# Substitutions in a nanobody designed against a Phyllobacterium CdiI protein

Target, a CdiI immunity protein domain-containing protein from Phyllobacterium: MKIPPEFPELCVWFDPQILAVSPEVEDEFDFALKHVTPQQQQVIKHFILDVLENVHDSKELNRIWQGANSNTRFDSDDGIRMYLEEIVRRID

Starting nanobody: ELQLVESGGGLVQAGGSLTVSCAASGFTSDKYIDHWSRQAPGKERELVATINSQGLTSYADTVKGRFTISRDNAKNTLYLQMNSLKPEDTAMYYCARTELRRGSTVYWGQGTQVTVSG

Backbone model:
Amino acid sequence: MKIPPEFPELCVWFDPQILAVSPEVEDEFDFALKHVTPQQQQVIKHFILDVLENVHDSKELNRIWQGANSNTRFDSDDGIRMYLEEIVRRID
Amino acid sequence: ELQLVESGGGLVQAGGSLTVSCAASGFTSDKYIDHWSRQAPGKERELVATINSQGLTSYADTVKGRFTISRDNAKNTLYLQMNSLKPEDTAMYYCARTELRRGSTVYWGQGTQVTVSG
């Protein structure tokens, strides 16, 4: 599955190292989403919905996340899916 | 009443392994980031490894592939497994929790010394 460039532009902001030292951040999803435009958010939403529907293989899920944010790793596939679901929920 | 207590530090030979632990108590927020930082004498404190409440992890380049951060939520305990230790890993290791809320508060433990010889 091809990863659109808008996805890494969002996902780099989920790095806990950034968040751990960023004062005034109350919610990591709101923080990340403010860095992309509404048009970019729609590209990201469509991509994520495609991933959630069609990608069931753990290896491919990890490849997609690593392609978007090579500095971070989830400790389970459930974590990746939960994040992807929450991102979609936050985008109208 | 909020506490972070590190343990498990000690002396280890270069190439060896060590796990340090951090017991957390009194915390009620579900929006937080746990982290390990280290400080060697005469150096600034360095963020080493992080894990957020959802299990997303990140590491400093200097420890990637050698260190693993993990958390046991049932025990409220944070771990740092350190493998392939080098003399330059010698430092006081601190666990910390940053709570994500207005004013983003960081709580620090007292530290545990890790010394790598050889």

The site includes target residues Phe14 to Glu28, a stretch ending in an acidic patch, the target loop from Asn71 to Asp75, and the target's helical residues Trp65, Met82 and Tyr83. All three nanobody binding loops, CDR1 to CDR3, reach it.

Every structure and outcome here comes from computational prediction of the complex, and none is measured. Numbering is sequential along each chain rather than by an antibody scheme. Residues belong to the binder unless marked as the target's.

## CDR2 and the surface around target Gln17 and Arg73

Round 1 tests S58G in CDR2, where the serine hydrogen-bonds to target Asp15, Gln17 and Asn71. The variant scores below the starting design and is dropped. It has no reliable pose, plausibly because glycine lacks the hydroxyl that links these polar groups.

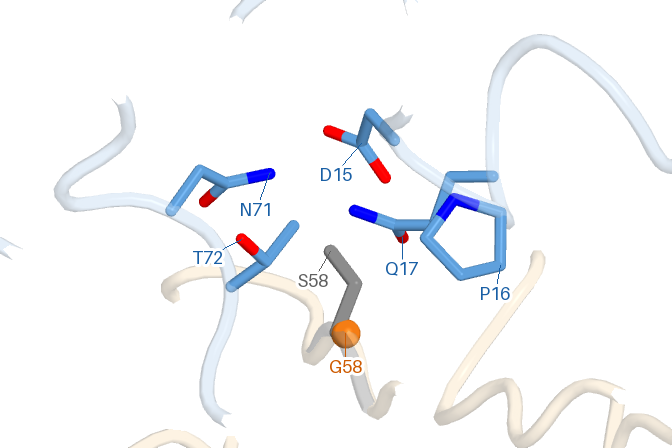
S58G on the earlier pose near target Asp15, Gln17 and Asn71, with old side chains gray, new ones orange and target residues blue. Here and below, any dashes link polar atoms that lie close in one sampled model; some don't hold up in repeat predictions, and the text doesn't count them.

Round 2 combines D30G, T50W and T57I. Asp30 in CDR1 has no consistent partner, Thr50 rests against target Pro16 and Gln17, and Thr57 hydrogen-bonds to the backbone of target Arg73. The modelled interface improves greatly, and all three substitutions are carried forward. Gly30 makes no regular contact, Trp50 meets the same partners, and Ile57 keeps the backbone-to-backbone bond while leaning on target Arg73. Elsewhere, Lys31 gains contact with target Glu28, while Leu47 and Thr98 lose their contacts. Isoleucine may suit the aliphatic stem of the arginine, but its contribution is not isolated.

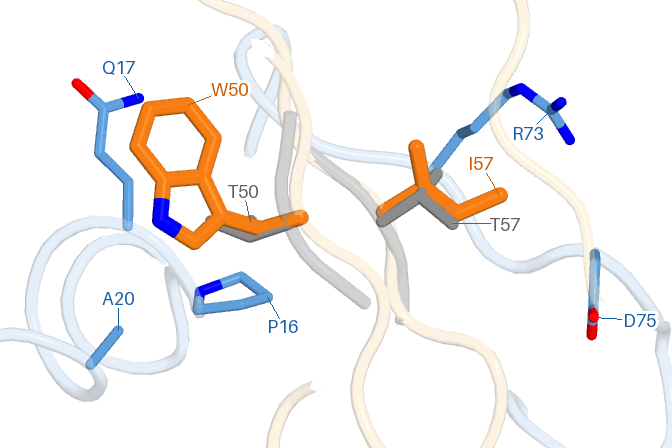
T57I and T50W with target Pro16, Gln17 and Arg73.

Round 3 introduces K31R, S58Y and R102G. Lys31 forms salt bridges with target Asp27 and Glu28, Ser58 bonds to target Asp15 and Gln17, and Arg102 in CDR3 pairs with target Glu26. The set ranks far worse than the best design so far and cannot be placed with confidence. Crowding by tyrosine and loss of a charge pair are both possible causes.

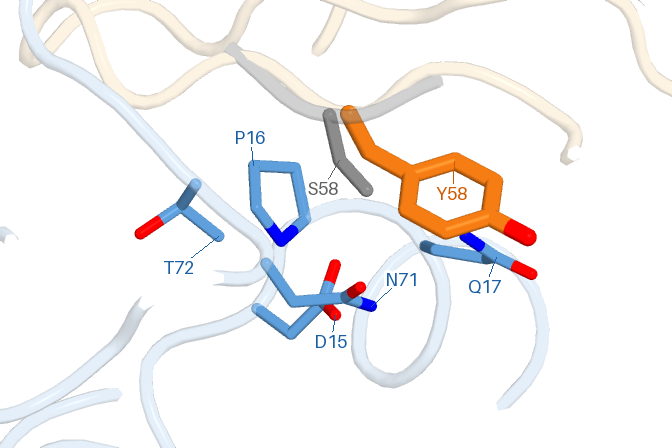
S58Y on the earlier pose beside target Asp15, Gln17 and Asn71.

Round 4 makes I57W alone, replacing the isoleucine that lies against target Arg73. This is predicted to impair binding severely. No dependable pose emerges, suggesting that an indole ring is too bulky beside this target loop.

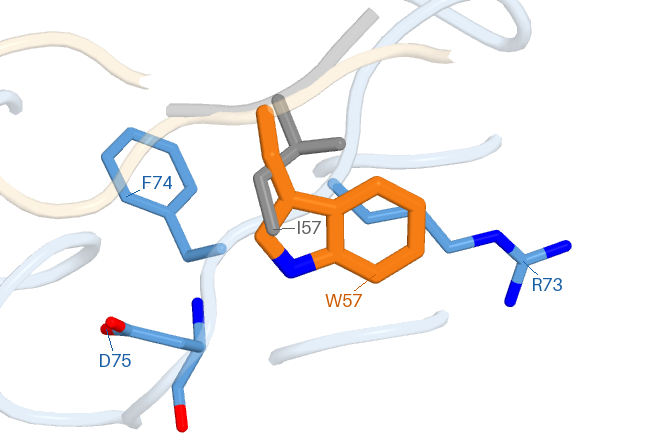
I57W with target Arg73, Phe74 and Asp75.

Round 5 applies W50T, restoring threonine where tryptophan contacts target Pro16 and Gln17. It ranks better and becomes the best design so far. Thr50 keeps both partners, while His35, Leu47 and Ser58 gain packing against target Ala20, Gln17 and Pro16, respectively. The smaller residue probably lets its neighbours settle closer. The gain in round 2 therefore appears to come from D30G, T57I or both.

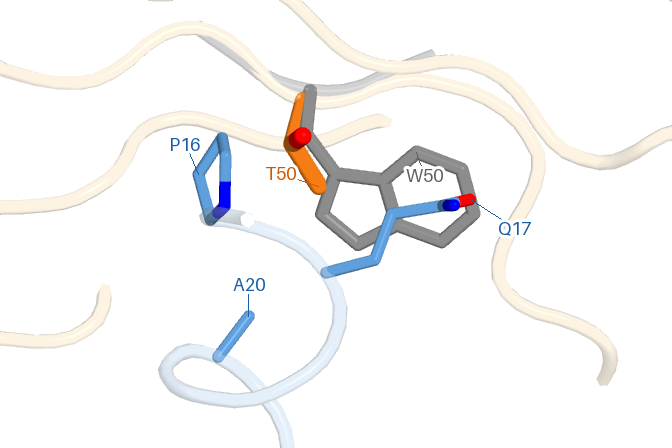
W50T with target Pro16, Gln17 and Ala20.

Round 6 joins I57L, S58G and R101E. Ile57 contacts target Arg73, Ser58 bonds to target Asp15 and Gln17, and Arg101 grazes target Glu26. The modelled interface deteriorates sharply. Leu57 preserves the isoleucine's contacts, but Gly58 loses the serine's hydrogen bonds and Glu101 has no lasting partner. Thr50 gains bonds to target Gln17, yet Lys31, Ala60 and Lys64 lose polar contacts. The missing hydroxyl is a likely cause, as in round 1, and negative charge near the acidic patch may contribute.

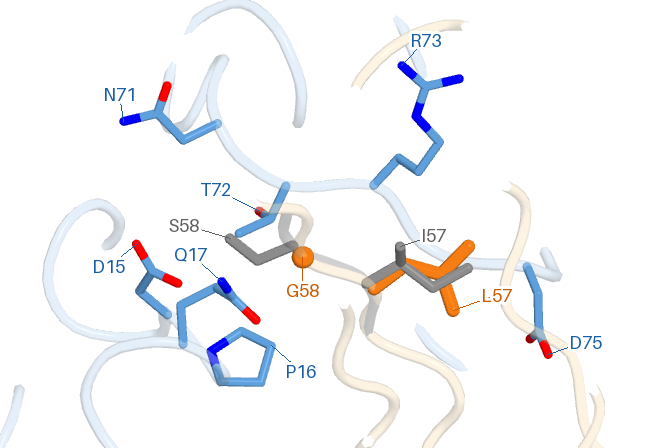
I57L and S58G with target Asp15, Gln17, Asn71 and Arg73.

## The CDR loops around target Ala20, Glu28 and Tyr83

Round 7 pairs I33S with Y59N. Ile33 in CDR1 covers target Pro16, Leu19 and Ala20, and the Tyr59 backbone bonds to target Gln17. The pair scores far below the best design so far. The nanobody adopts another pose, with Ser33 just reaching target Asp15 and Asn59 lacking a stable contact. Loss of nonpolar packing at position 33 could explain this, although neither substitution is tested alone.

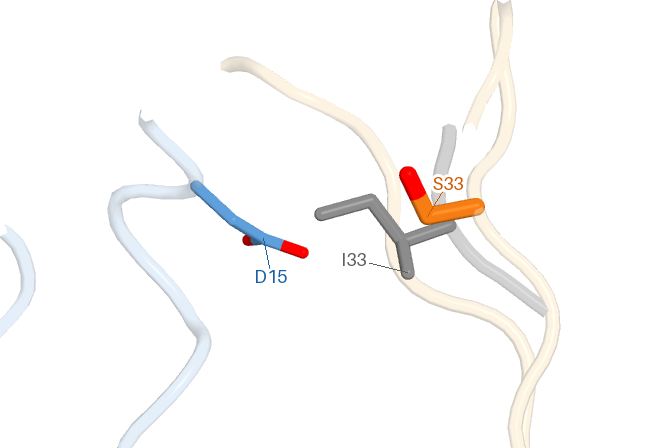
I33S near target Asp15, with the old binder superimposed on the new pose.

Round 8 shortens a CDR2 amide with Q54N, where glutamine lies against target Met82 and Tyr83. The ranking is essentially unchanged, so Gln54 stays. Asn54 retains that packing and adds hydrogen bonds to target Glu28 and Tyr83. Packing elsewhere is both gained and lost, and these shifts may cancel.

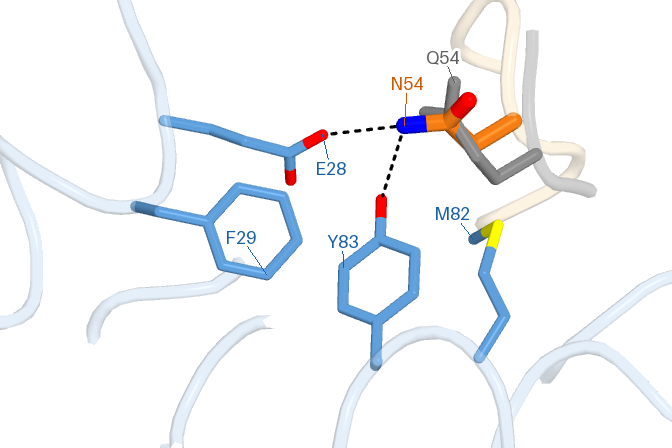
Q54N with target Glu28, Phe29, Met82 and Tyr83.

Round 9 brings together H35L, L56W and G103Y. His35 touches target Ala20, Gly103 skims target Glu26, and Leu56 sits among target Phe14, Pro16, Trp65, Thr72, Phe74 and Tyr83. The combination is expected to hurt binding badly, and its pose is uncertain. Tryptophan may overfill the largely hydrophobic pocket around Leu56, though the other substitutions could also matter.

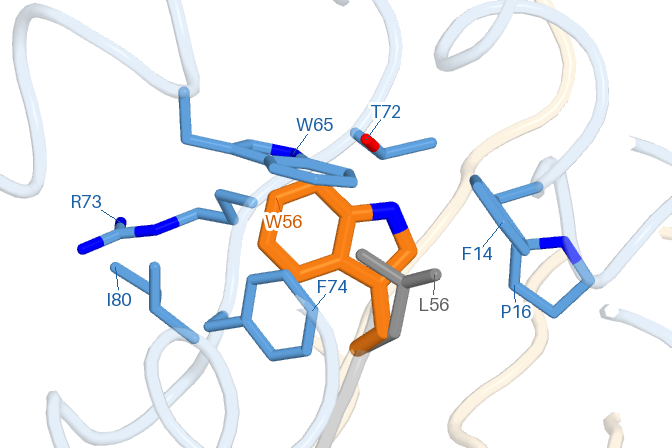
L56W on the earlier pose among target Phe14, Pro16, Trp65 and Phe74.

Round 10 tests K31N, I57R and R101N. Lys31 pairs with target Glu28, Ile57 rests on target Arg73, and Arg101 lightly contacts target Glu26. The variant ranks far worse, with no trustworthy placement. It removes positive charges near the acidic patch and adds one beside target Arg73, either of which could be unfavourable.

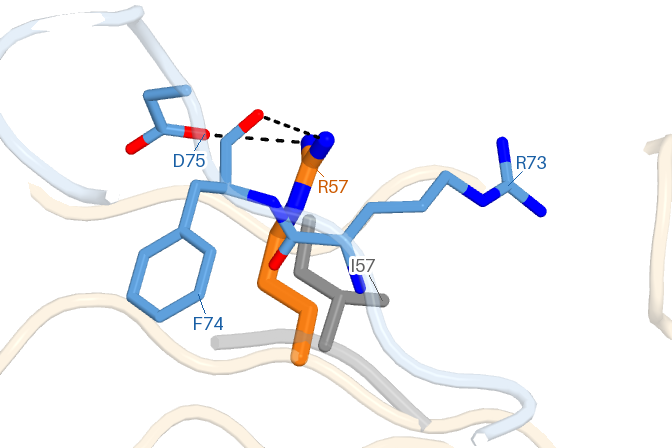
I57R with target Arg73, Phe74 and Asp75.

Round 11 installs H35W, I57W and S58Y. The outgoing residues contact target Ala20, target Arg73 and target Asp15 to Gln17, respectively. The design scores far below the best so far, and its position on the target is unresolved. Excess bulk is a reasonable inference, since I57W alone gives a similar result.

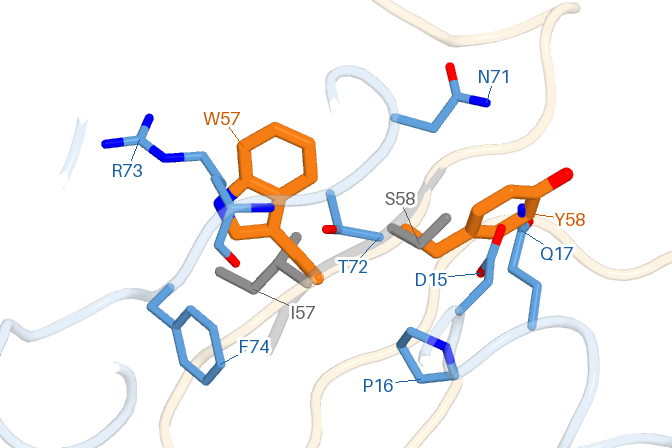
S58Y and I57W on the earlier pose near target Asp15, Gln17 and Arg73.

Round 12 couples Q54N with R101G, changing the glutamine against target Met82 and Tyr83 and the arginine at the edge of target Glu26. Predicted binding stays about level, and neither is kept. Asn54 again bonds to target Glu28 and Tyr83, while Gly101 only brushes target Pro23, Val25 and Glu26. The Arg101 side chain thus seems to contribute little.

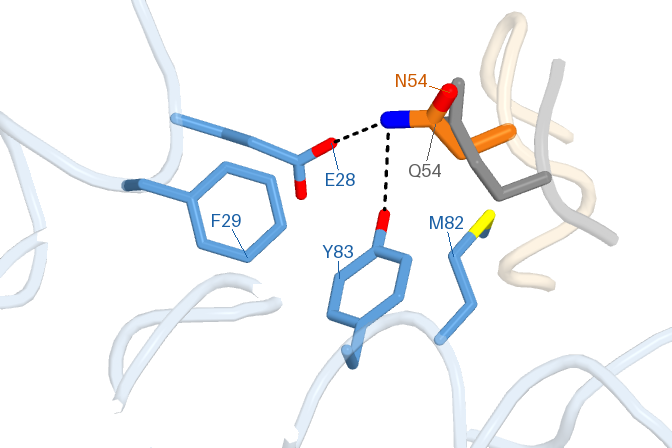
Q54N beside target Glu28, Met82 and Tyr83.

Round 13 combines Q54N with T105V. Gln54 contacts target Met82 and Tyr83, whereas Thr105 in CDR3 has no persistent partner. The variant scores above the best design so far, and both substitutions are carried forward. Asn54 keeps its packing and bonds to target Glu28, while Ile57, Ser58 and Leu100 gain contacts with target Asp75, Thr72 and Glu26, respectively. Because Q54N alone is neutral, T105V probably contributes, by itself or together with Asn54. Val105 makes no sustained contact, so the contacts do not explain how.

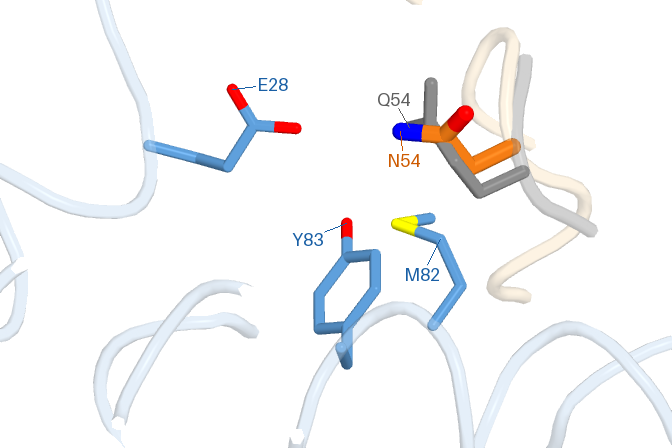
Q54N with target Glu28, Met82 and Tyr83.

## CDR2 positions 54 to 58 and flanking contacts

Round 14 makes S58M and R102F. Ser58 bonds to target Asp15 and Gln17, and Arg102 forms a salt bridge and a backbone hydrogen bond with target Glu26. Together they are predicted to impair binding greatly, and no convincing pose results. Both put nonpolar groups opposite polar partners, which probably suits neither site.

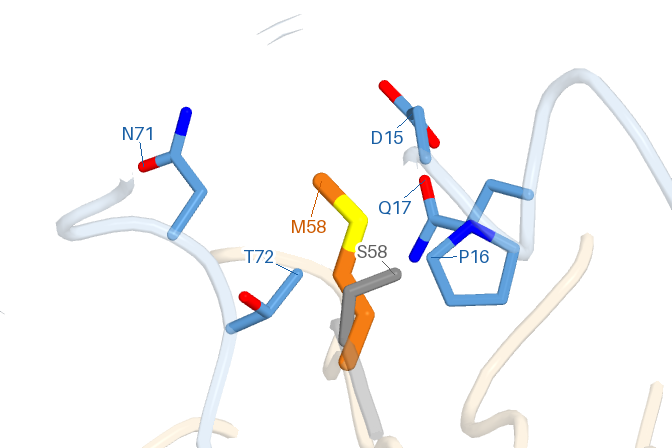
S58M with target Asp15, Gln17, Asn71 and Thr72.

Round 15 introduces H35V and N54V. His35 rests on target Ala20, and Asn54 bonds to target Glu28 while touching target Met82 and Tyr83. The variant ranks about the same and is not adopted. Val35 scarcely reaches target Ala20, and Val54 keeps the packing without the hydrogen bond, suggesting that this bond is dispensable.

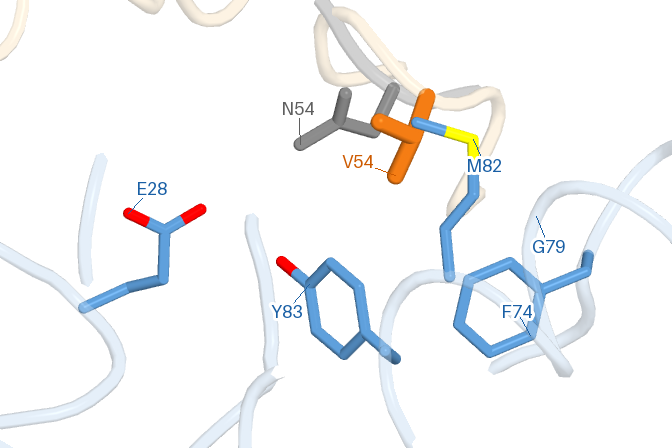
N54V with target Glu28, Phe74, Met82 and Tyr83.

Round 16 tests S58D, replacing the serine that bonds to target Asp15 and Gln17. The modelled interface deteriorates markedly. The binder moves to a different pose in which Asp58 makes only glancing contact with target Lys34. Repulsion from target Asp15 may be involved, but the results with glycine, tyrosine and methionine suggest a broader need for a small hydroxyl side chain.

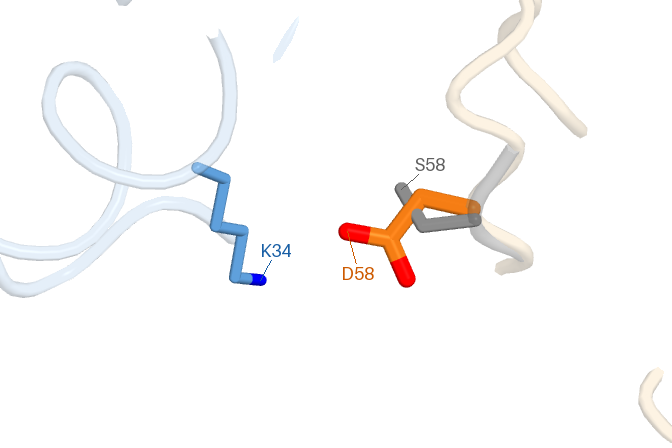
S58D near target Lys34, with the old binder superimposed on the new pose.

Round 17 makes L56W alone, at the leucine surrounded by target Phe14, Pro16, Trp65, Thr72, Arg73, Phe74 and Tyr83. It ranks far worse and gives no reliable pose. The pocket apparently has room for leucine but not tryptophan, which could also account for round 9.

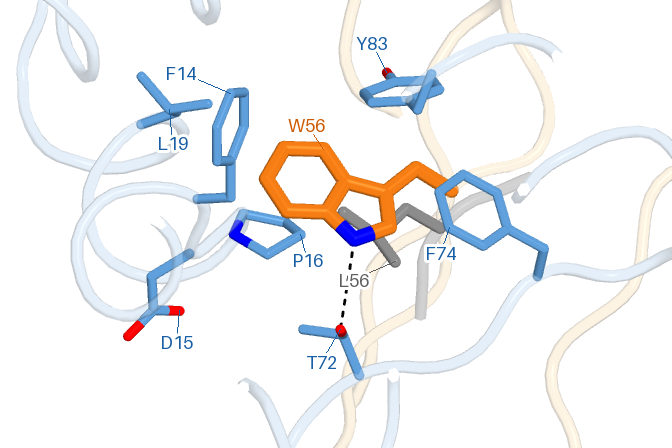
L56W among target Phe14, Pro16, Phe74 and Tyr83.

## The whole interface

The best design overall comes from round 13 and carries D30G, Q54N, T57I and T105V. It scores far above the start, and its interface is predicted with confidence.

Final nanobody: ELQLVESGGGLVQAGGSLTVSCAASGFTSGKYIDHWSRQAPGKERELVATINSNGLISYADTVKGRFTISRDNAKNTLYLQMNSLKPEDTAMYYCARTELRRGSVVYWGQGTQVTVSG

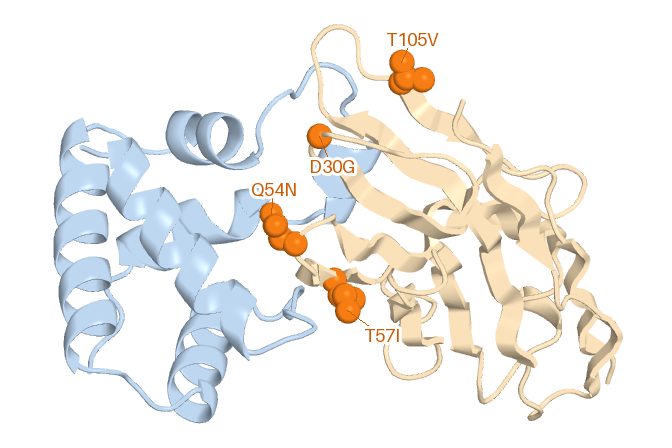
The final complex, with the target pale blue, the binder pale orange and side chains that differ from the start as orange spheres.

The predictions favour an interface built on CDR2. Leu56 fills the aromatic pocket, Ser58 offers a small hydroxyl to target Asp15 and Gln17, and the backbones of Gly55 and Ile57 pair with target Asp75 and Arg73. A medium-sized aliphatic residue appears to suit position 57, and threonine is preferred to tryptophan at 50. Position 54 is more permissive, with glutamine, asparagine and valine all packing against target Met82 and Tyr83.

Around this core, the favoured designs keep nonpolar Ile33 against target Pro16, Leu19 and Ala20, and positive Lys31 and Arg102 facing the acidic patch, although the evidence for these comes only from combined substitutions. The predictions argue most clearly against tryptophan at 56 or 57 and against replacing Ser58.